Design review of an antibody Fv against a discoidin domain-containing protein

The starting design is an antibody Fv that sits across several strands and neighbouring loops of a discoidin domain-containing protein from Comamonadaceae. Every structure and outcome here is a computed prediction, with no experiment to confirm it.

Target: MAAVRLGHTERVQRYAVTSSFDQVPRDPKDWQFQGSNDGSTWTTLDTQSDQAFAKRVELKTYAIANPASYRYYRLKITANNGDDTFTDLSELGLLFSRPQ

Starting design: VH: QVQLKQSGPGLVQPSQSLSITCTVSGFSLTNHLVHWVRQSPGKGLEWLGVILNEIDTYYNTPFTSRLSINKDNSKSQVFFKMNSLQSNDTAIYYCARSNRYRPFALDYWGQGTLVTVSA VL: DILLTQSPVILSVSPGERVSFSCRASQSVFMFFHWYQQRTNGSPRLLIKYLSTLADGIPSRFSGSGSGTDFTLSINSVESEDIADYYCQQYGNNGITFGAGTKLELK

Structure prediction before any mutation:
Amino acid sequence: MAAVRLGHTERVQRYAVTSSFDQVPRDPKDWQFQGSNDGSTWTTLDTQSDQAFAKRVELKTYAIANPASYRYYRLKITANNGDDTFTDLSELGLLFSRPQ
Amino acid sequence: QVQLKQSGPGLVQPSQSLSITCTVSGFSLTNHLVHWVRQSPGKGLEWLGVILNEIDTYYNTPFTSRLSINKDNSKSQVFFKMNSLQSNDTAIYYCARSNRYRPFALDYWGQGTLVTVSA
Amino acid sequence: DILLTQSPVILSVSPGERVSFSCRASQSVFMFFHWYQQRTNGSPRLLIKYLSTLADGIPSRFSGSGSGTDFTLSINSVESEDIADYYCQQYGNNGITFGAGTKLELK
Repeated sequence: MAAVRLGHTERVQRYAVTSSFDQVPRDPKDWQFQGSNDGSTWTTLDTQSDQAFAKRVELKTYAIANPASYRYYRLKITANNGDDTFTDLSELGLLFSRPQ
Repeated sequence: QVQLKQSGPGLVQPSQSLSITCTVSGFSLTNHLVHWVRQSPGKGLEWLGVILNEIDTYYNTPFTSRLSINKDNSKSQVFFKMNSLQSNDTAIYYCARSNRYRPFALDYWGQGTLVTVSA
Repeated sequence: DILLTQSPVILSVSPGERVSFSCRASQSVFMFFHWYQQRTNGSPRLLIKYLSTLADGIPSRFSGSGSGTDFTLSINSVESEDIADYYCQQYGNNGITFGAGTKLELK
């Protein structure tokens, strides 16, 4: 699970998941991208299944259909690409609009 | 103390190849990436590419056909090769480091290698 | 491709003044946005990472802000050692690009 805490709330319109330079089976496959304002109550903003990364350190981007403003964002990974023990990624990125 | 030291300057004839070695110290090539970036008066800073592991590379699209980056983790060396140089490839070439979790934040840079391609 | 346009090309200031560097992206970019300093005859040096985080060893007079398409690097009180070129960088779908730089010089 990867998370980002912002200095103030931001309206995230797109996010990016970058694969690590480790083995392909450790790549995220299924996840929920979530937002929160208190760090405890999370709203699912995007759900992805059966994702795969063609190369190491590949940046894949995803749109959010109904953006809203949150202080915290996370990638809750629910399955990897076959590793029994580890799930890994290089980084989670956010693209957000101007503060309101 | 993190250091990236590059092999010396070069004069290259048109259509020839450029080779630069970046020798690193103070960090491991298993947990860090070494990128190549060049700087010229006409085009400024241009990212060229990075070797990601023993097999995989990520090259900037215009350079894909003529760029080859390799490394030897045990020798702490990264090898840059670019083929078919022309006069507009004249630039200062840098190696620069990032870590695996921040792969495109280039926190330490080599001293640069001035490469001149004769007209 | 994402273009980063830095303005102005040259900033001329006196020591102690506050200065701001502008970088505008041709489209919205991710928070993978960094600033570099390059002194005469030197290599680039990472200054600000991820919009606003100071890199190791960077004095607190430097700050970064912005999001989306508009980004600002600021020095709240310029010192002579700050005379350099400053570059912005982004990473996203179309790879890595740098701005053309802004030169900071003394009046």

Numbering runs sequentially along each chain, not by an antibody scheme, and binder residues are labelled heavy or light.

The light chain covers the strands. In CDR-L1, light Phe30 lies against target Arg14, Tyr15, Ala16, Thr61 and Gly93 through Leu95. Light Met31 makes a backbone-to-backbone hydrogen bond with target Leu94, and light Phe32 rests on target Leu59 and Glu91 through Gly93. The heavy chain gathers around target Phe21 and Val57. Its CDR-H3 residue Arg100 leans on target Phe21, forms salt bridges with target Asp22 and Asp88, and makes a backbone hydrogen bond to target Ser90. This design is the first reference, meaning the best so far, from which each variant is made and against which it is judged.

Think of heavy Tyr101Asn with light Phe30Leu and Phe32Arg as a large downgrade to predicted binding. Heavy Tyr101 only grazes the target in the reference, whereas both light phenylalanines lie broadly against it. The variant has no reliable placement, so its new contacts are unknown. Replacing those rings with a smaller side chain and a charged one plausibly harms the fit, but the blame cannot be divided.

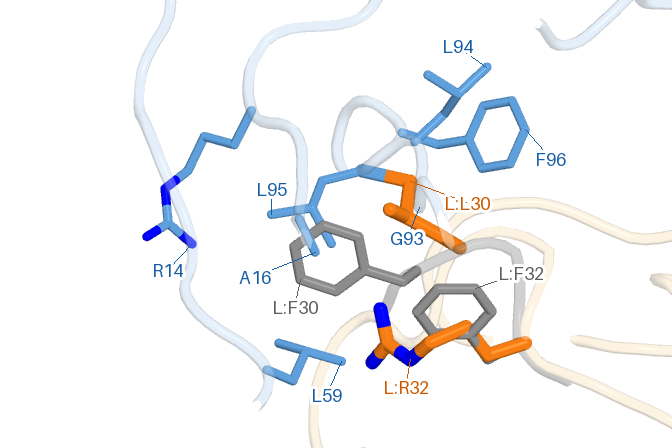
Light Phe30Leu and Phe32Arg near target Arg14, Leu59 and Leu95, with old side chains gray, new ones orange and target residues blue. In every panel, a dashed line is a polar contact in that particular model; some don't hold up in repeat predictions, and the text doesn't count them.

In the model, combining light Phe30Asp, Phe32Tyr and Asn93Asp renders the binder far less sticky toward the target. Again no dependable pose emerges. Light Asn93, in CDR-L3, has little contact to lose. Putting a charge into the broad patch covered by light Phe30 is a likely cost, since burying a carboxylate strips it of water, though that substitution is not tested alone.

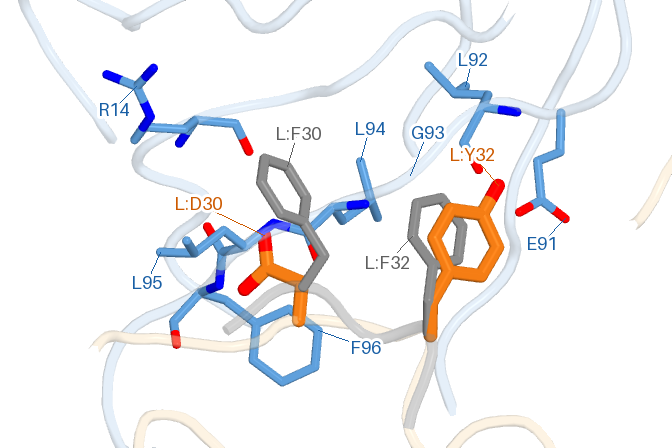
Light Phe30Asp and Phe32Tyr, laid onto the reference pose, near target Arg14, Glu91 and Leu95.

It would seem that light Val29Trp leaves predicted affinity much lower. The valine only brushes target Leu95, while the tryptophan reaches target Leu59 and the pose shifts. Light Ser28 loses target Leu95, light Phe30 loses target Gly93, and light Phe32 loses target Leu92. The bulky ring appears to gain its contact by displacing the rest of CDR-L1.

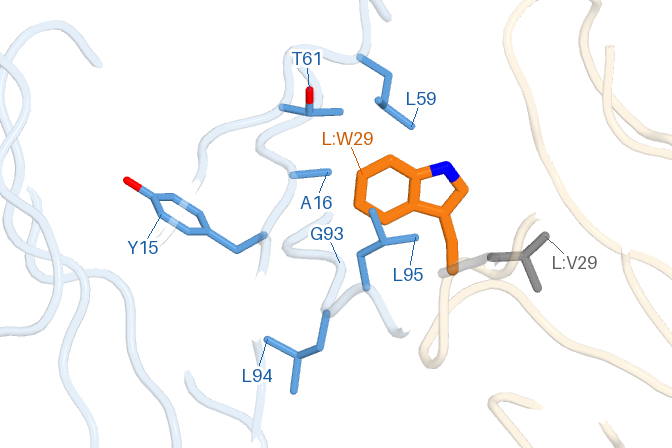
Light Val29Trp with target Leu59, Thr61 and Leu95.

The verdict on heavy Leu33Met and Pro103Leu with light Phe32His is greatly reduced binding in the model. Heavy Met33, in CDR-H1, keeps the contact with target Phe21. Heavy Leu103 stays on target Val57, adds target Ser90, and trades packing against target Glu91 for a backbone hydrogen bond. Light His32 also hydrogen bonds to that glutamate but leaves target Leu59 and Leu92. Meanwhile heavy Arg100 loses its links to target Asp22 and Ser90, which may outweigh the new bonds.

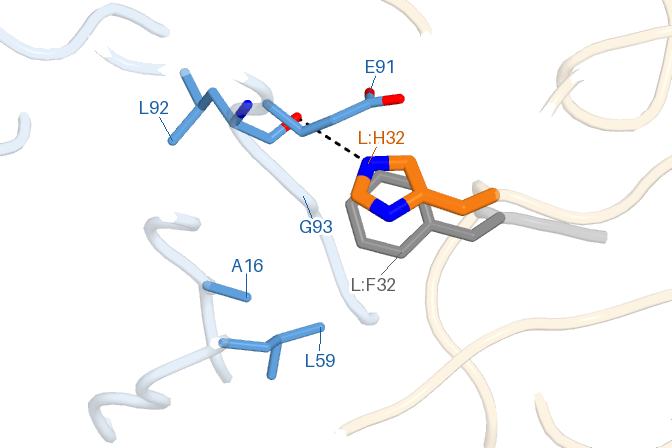
Light Phe32His with target Leu59, Glu91 and Gly93.

Think of light Phe32Ile with Tyr91Asp as a severe downgrade to expected binding. Both original rings touch target Leu59, and without them the Fv cannot be placed with confidence. Lost cover over that leucine could be responsible, as could a new negative charge near target Glu91.

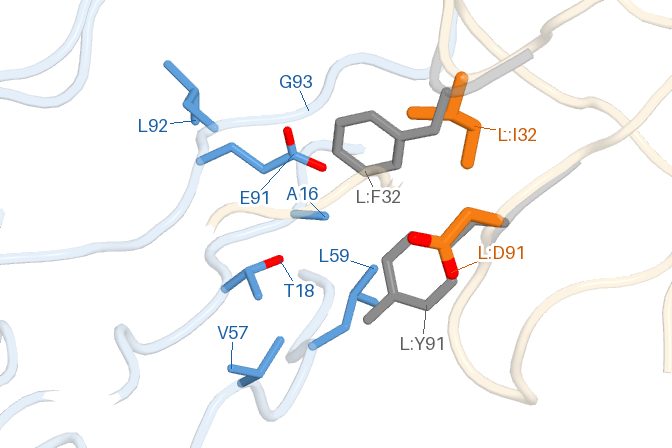
Light Phe32Ile and Tyr91Asp, laid onto the reference pose, near target Val57, Leu59 and Glu91.

As modelled, heavy Arg100Leu and Phe104Pro with light Phe32Glu make the binder much less sticky. No trustworthy pose is available to explain why. Leucine cannot replace the arginine's salt bridges, proline removes a ring that rests on target Val57, and glutamate would put like charge beside target Glu91. Any of these could contribute.

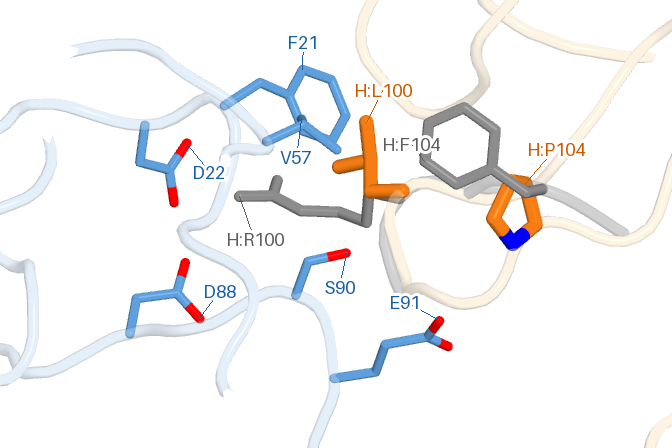
Heavy Arg100Leu and Phe104Pro, laid onto the reference pose, near target Phe21, Asp22, Val57 and Asp88.

Heavy Asp56Trp would seem to leave computed affinity lower. This CDR-H2 aspartate lies against target Arg56, and the tryptophan touches both target Lys55 and Arg56. The wider contact does not account for the decline. A reasonable inference is that this positively charged loop suits an acid better than a large neutral ring.

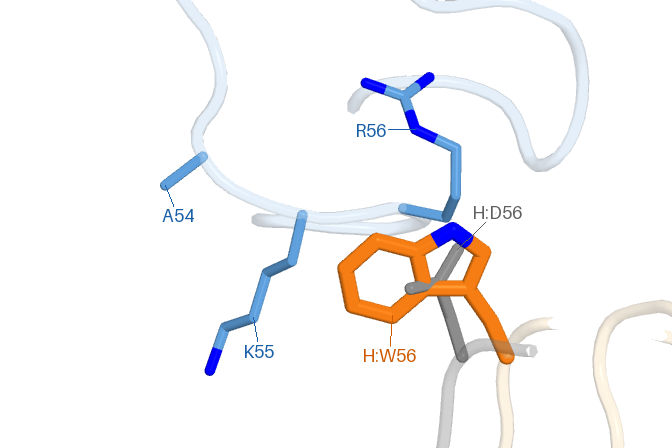
Heavy Asp56Trp with target Ala54, Lys55 and Arg56.

The predicted verdict on light Tyr50Val, Leu51Trp and Asn93Arg is reduced binding. In CDR-L2, light Val50 gives up the tyrosine's hydrogen bond to target Glu91, while light Trp51 meets target Phe96 just as the leucine does. Light Arg93 finds no lasting partner, perhaps because target Arg14 is nearby. Heavy Arg102 gains a salt bridge with target Glu91, apparently too little to compensate.

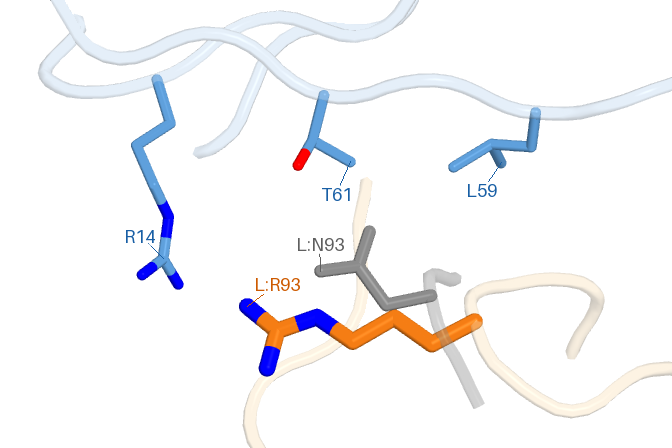
Light Asn93Arg with target Arg14, Leu59 and Thr61.

Think of light Phe32Met as an upgrade to predicted binding. Methionine keeps the contacts with target Glu91 and Gly93 and lets go of target Leu59 and Leu92, so the contacts alone do not explain the gain. A slim, flexible, nonpolar side chain may settle against this strand more easily than a rigid ring. This variant becomes the reference.

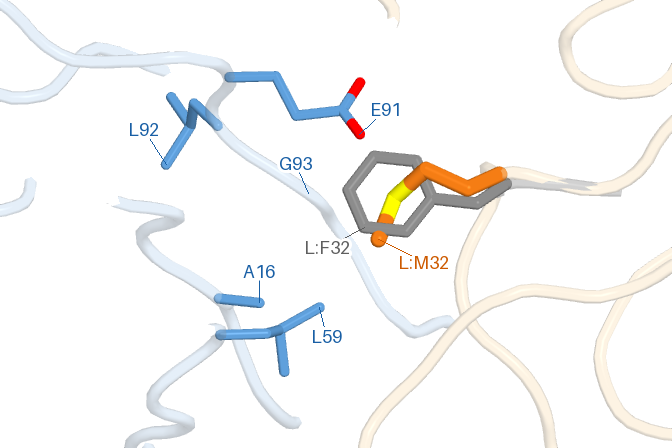
Light Phe32Met with target Leu59, Glu91, Leu92 and Gly93.

In the prediction, heavy Arg100Ser renders the binder less sticky toward the target. Serine still touches target Phe21, but the salt bridges with target Asp22 and Asp88 and the bond to target Ser90 disappear. Some packing is gained elsewhere, including heavy Tyr101 on target Phe21, while heavy Leu33 leaves that ring, heavy Pro103 leaves target Val57, and light Met31 loses its backbone bond. The arginine seems both to match the acidic patch and to steady the wider interface.

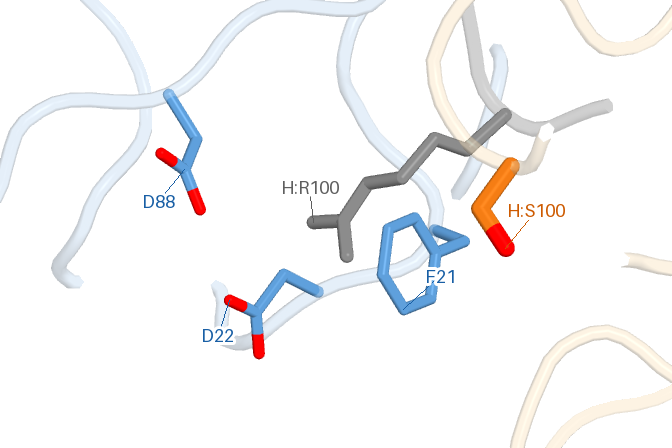
Heavy Arg100Ser with target Phe21, Asp22 and Asp88.

It would seem that light Tyr91Arg with Asn93Asp leaves modelled affinity higher. Light Arg91 preserves the tyrosine's contact with target Leu59 and adds a hydrogen bond to the backbone of target Val57. Light Asp93 rests on target Thr61, as the asparagine does in the current reference, and adds a salt bridge with target Arg14. Each thus gains a polar partner without giving up packing, though their separate worth is unknown. Both are carried forward with light Met32.

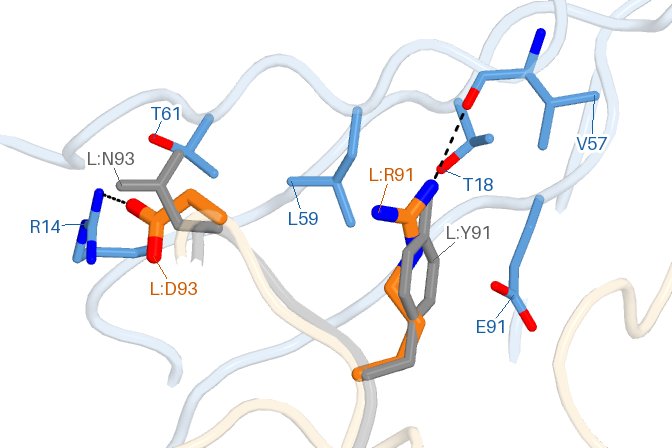
Light Tyr91Arg and Asn93Asp with target Arg14, Val57, Leu59 and Thr61.

The verdict on heavy Leu52Tyr with light Tyr50His and Gly92Lys is sharply reduced predicted binding. Heavy Tyr52, in CDR-H2, keeps target Arg56 and Val57 and adds target Phe21. However, light His50 loses hold of target Glu91, and light Lys92 makes no stable contact. Light Arg91 switches from the backbone of target Val57 to a salt bridge with target Glu91, while light Met31 and Asp93 lose packing on target Gly93 and Thr61, respectively. The light-chain disturbance probably outweighs the extra heavy-chain contact.

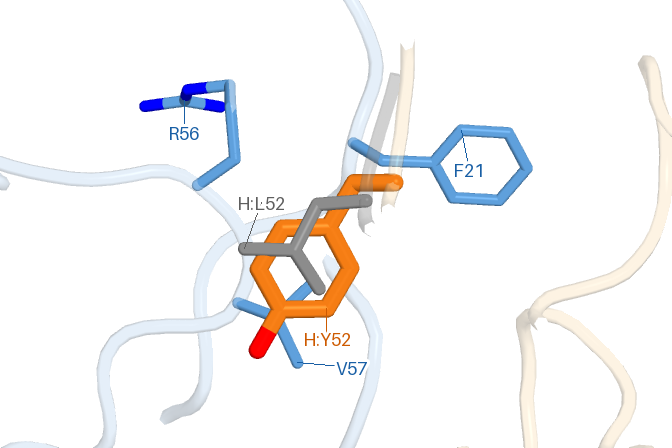
Heavy Leu52Tyr with target Phe21, Arg56 and Val57.

Think of heavy Arg100Asn and Tyr101Gln with light Met31Phe as a large downgrade to computed binding. Light Phe31 retains the methionine's contacts and adds target Phe96, and heavy Gln101 stays peripheral. Heavy Asn100 keeps only target Phe21, and light Tyr50 loses its packing against target Glu91. The missing salt bridges echo the serine variant, but this larger decline cannot be assigned to them alone.

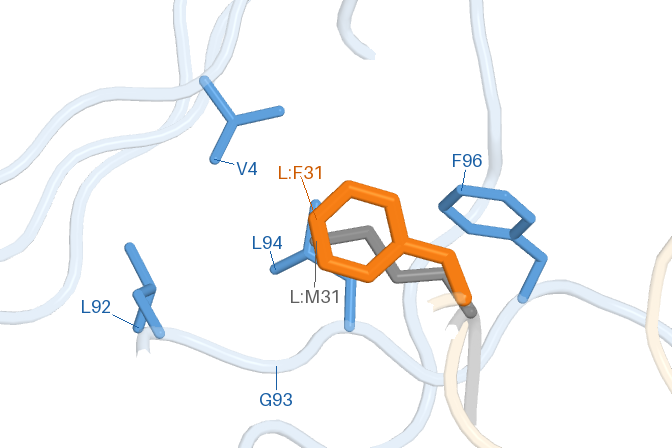
Light Met31Phe with target Val4, Leu94 and Phe96.

In the model, light Arg91Asp makes the binder far less sticky. The arginine's contacts with target Val57 and Leu59 give way to an Fv with no credible placement. Aspartate is probably too short to replace them and may be repelled by target Glu91. This agrees with the earlier variant containing light Tyr91Asp, and here the substitution is isolated.

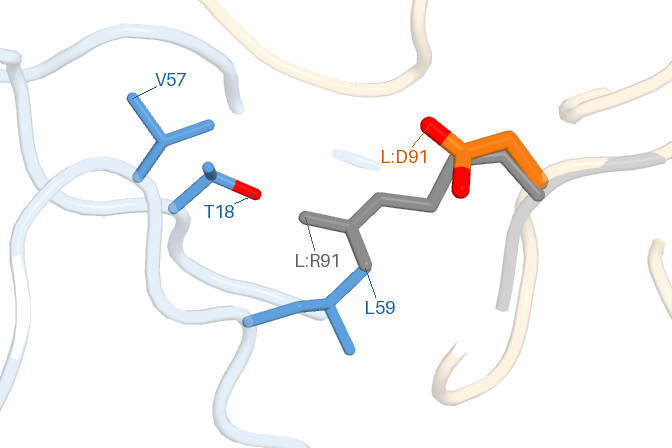
Light Arg91Asp, laid onto the reference pose, near target Thr18, Val57 and Leu59.

Heavy Leu52Ala with Asn53Glu appears to leave expected affinity lower. Heavy Ala52 withdraws from target Arg56 and Val57 and meets target Phe21, as does heavy Glu53 from a previously marginal position. Heavy Leu33 picks up target Val57 and heavy Tyr58 picks up target Lys55, but light Asp93 slips off target Thr61. Alanine may be too small here, although the glutamate could also matter.

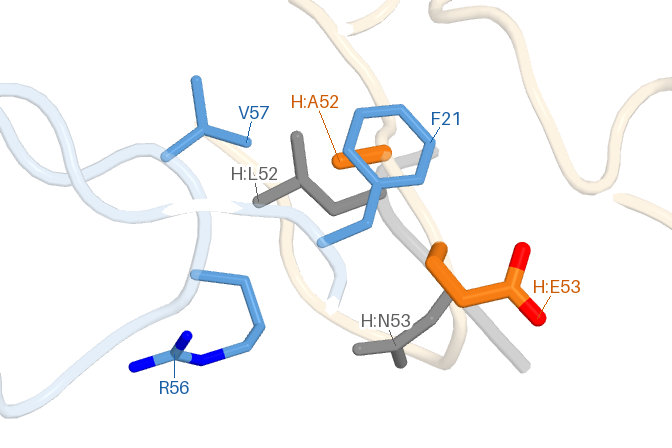
Heavy Leu52Ala and Asn53Glu with target Phe21, Arg56 and Val57.

The verdict on heavy Thr30Leu and Leu52Val with light Tyr50Arg is improved predicted binding. Light Arg50 replaces the tyrosine's hydrogen bond to target Glu91 with a salt bridge and also bonds to the backbone of target Leu92. Heavy Val52 keeps target Val57 but releases target Arg56, and heavy Leu30, like the threonine, only skims target Phe21. Heavy Asp56 gains a bond to the backbone of target Arg56 and, with heavy Tyr58, reaches target Lys55. Heavy Phe104 and light Arg91 lose their links to target Val57. The new charge pair is an appealing explanation, but no variant isolates it. All three substitutions are kept.

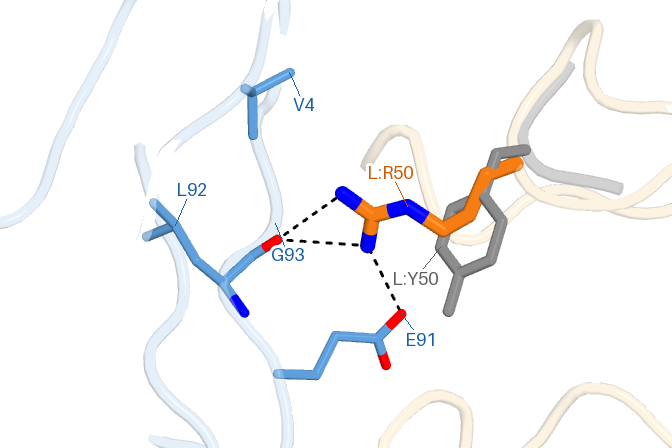
Light Tyr50Arg with target Val4, Glu91, Leu92 and Gly93.

This variant is the best design overall, with a confidently modelled interface and predicted binding far better than at the start. It carries heavy Thr30Leu and Leu52Val and light Phe32Met, Tyr50Arg, Tyr91Arg and Asn93Asp.

Final design: VH: QVQLKQSGPGLVQPSQSLSITCTVSGFSLLNHLVHWVRQSPGKGLEWLGVIVNEIDTYYNTPFTSRLSINKDNSKSQVFFKMNSLQSNDTAIYYCARSNRYRPFALDYWGQGTLVTVSA VL: DILLTQSPVILSVSPGERVSFSCRASQSVFMMFHWYQQRTNGSPRLLIKRLSTLADGIPSRFSGSGSGTDFTLSINSVESEDIADYYCQQRGDNGITFGAGTKLELK

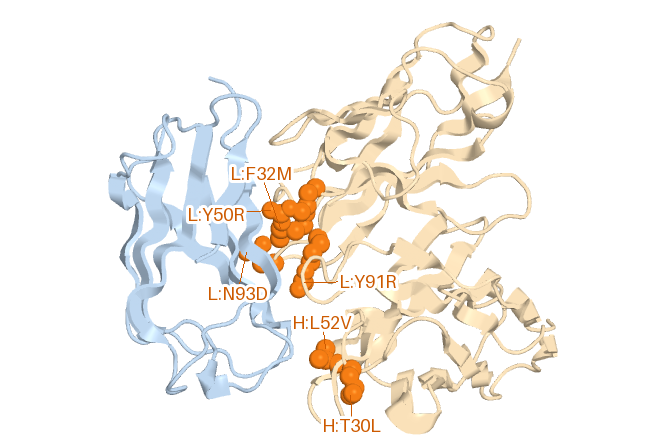
The whole final complex, with the target pale blue, the binder pale orange and side chains that differ from the start as orange spheres.

For this target, the predictions favor nonpolar cover over the strands, bordered by matched charges. The cover comes from an aromatic light Phe30 spanning target Arg14 to Ala16 and Leu94 to Leu95, light Met31 with its backbone bond to target Leu94, and a flexible light Met32 over target Glu91 and Gly93. Modest hydrophobic side chains complete it, with light Leu51 on target Phe96, heavy Leu33 on target Phe21, and heavy Val52 and Pro103 on target Val57. The favored charges are heavy Arg100 facing target Asp22, light Arg50 and heavy Arg102 facing target Glu91, light Asp93 facing target Arg14, and heavy Asp56 beside target Lys55 and Arg56. Light Arg91 supplies a long side chain over target Leu59.

Single substitutions argue against an acid at light position 91, tryptophan at light position 29 or heavy position 56, and trading heavy Arg100 for a short neutral residue. Combined variants suggest, less firmly, avoiding charge at light positions 30 and 32 and any side chain at light position 50 that cannot reach target Glu91. The predictions tend not to reward an added contact that comes at the cost of CDR-L1 packing or an established salt bridge.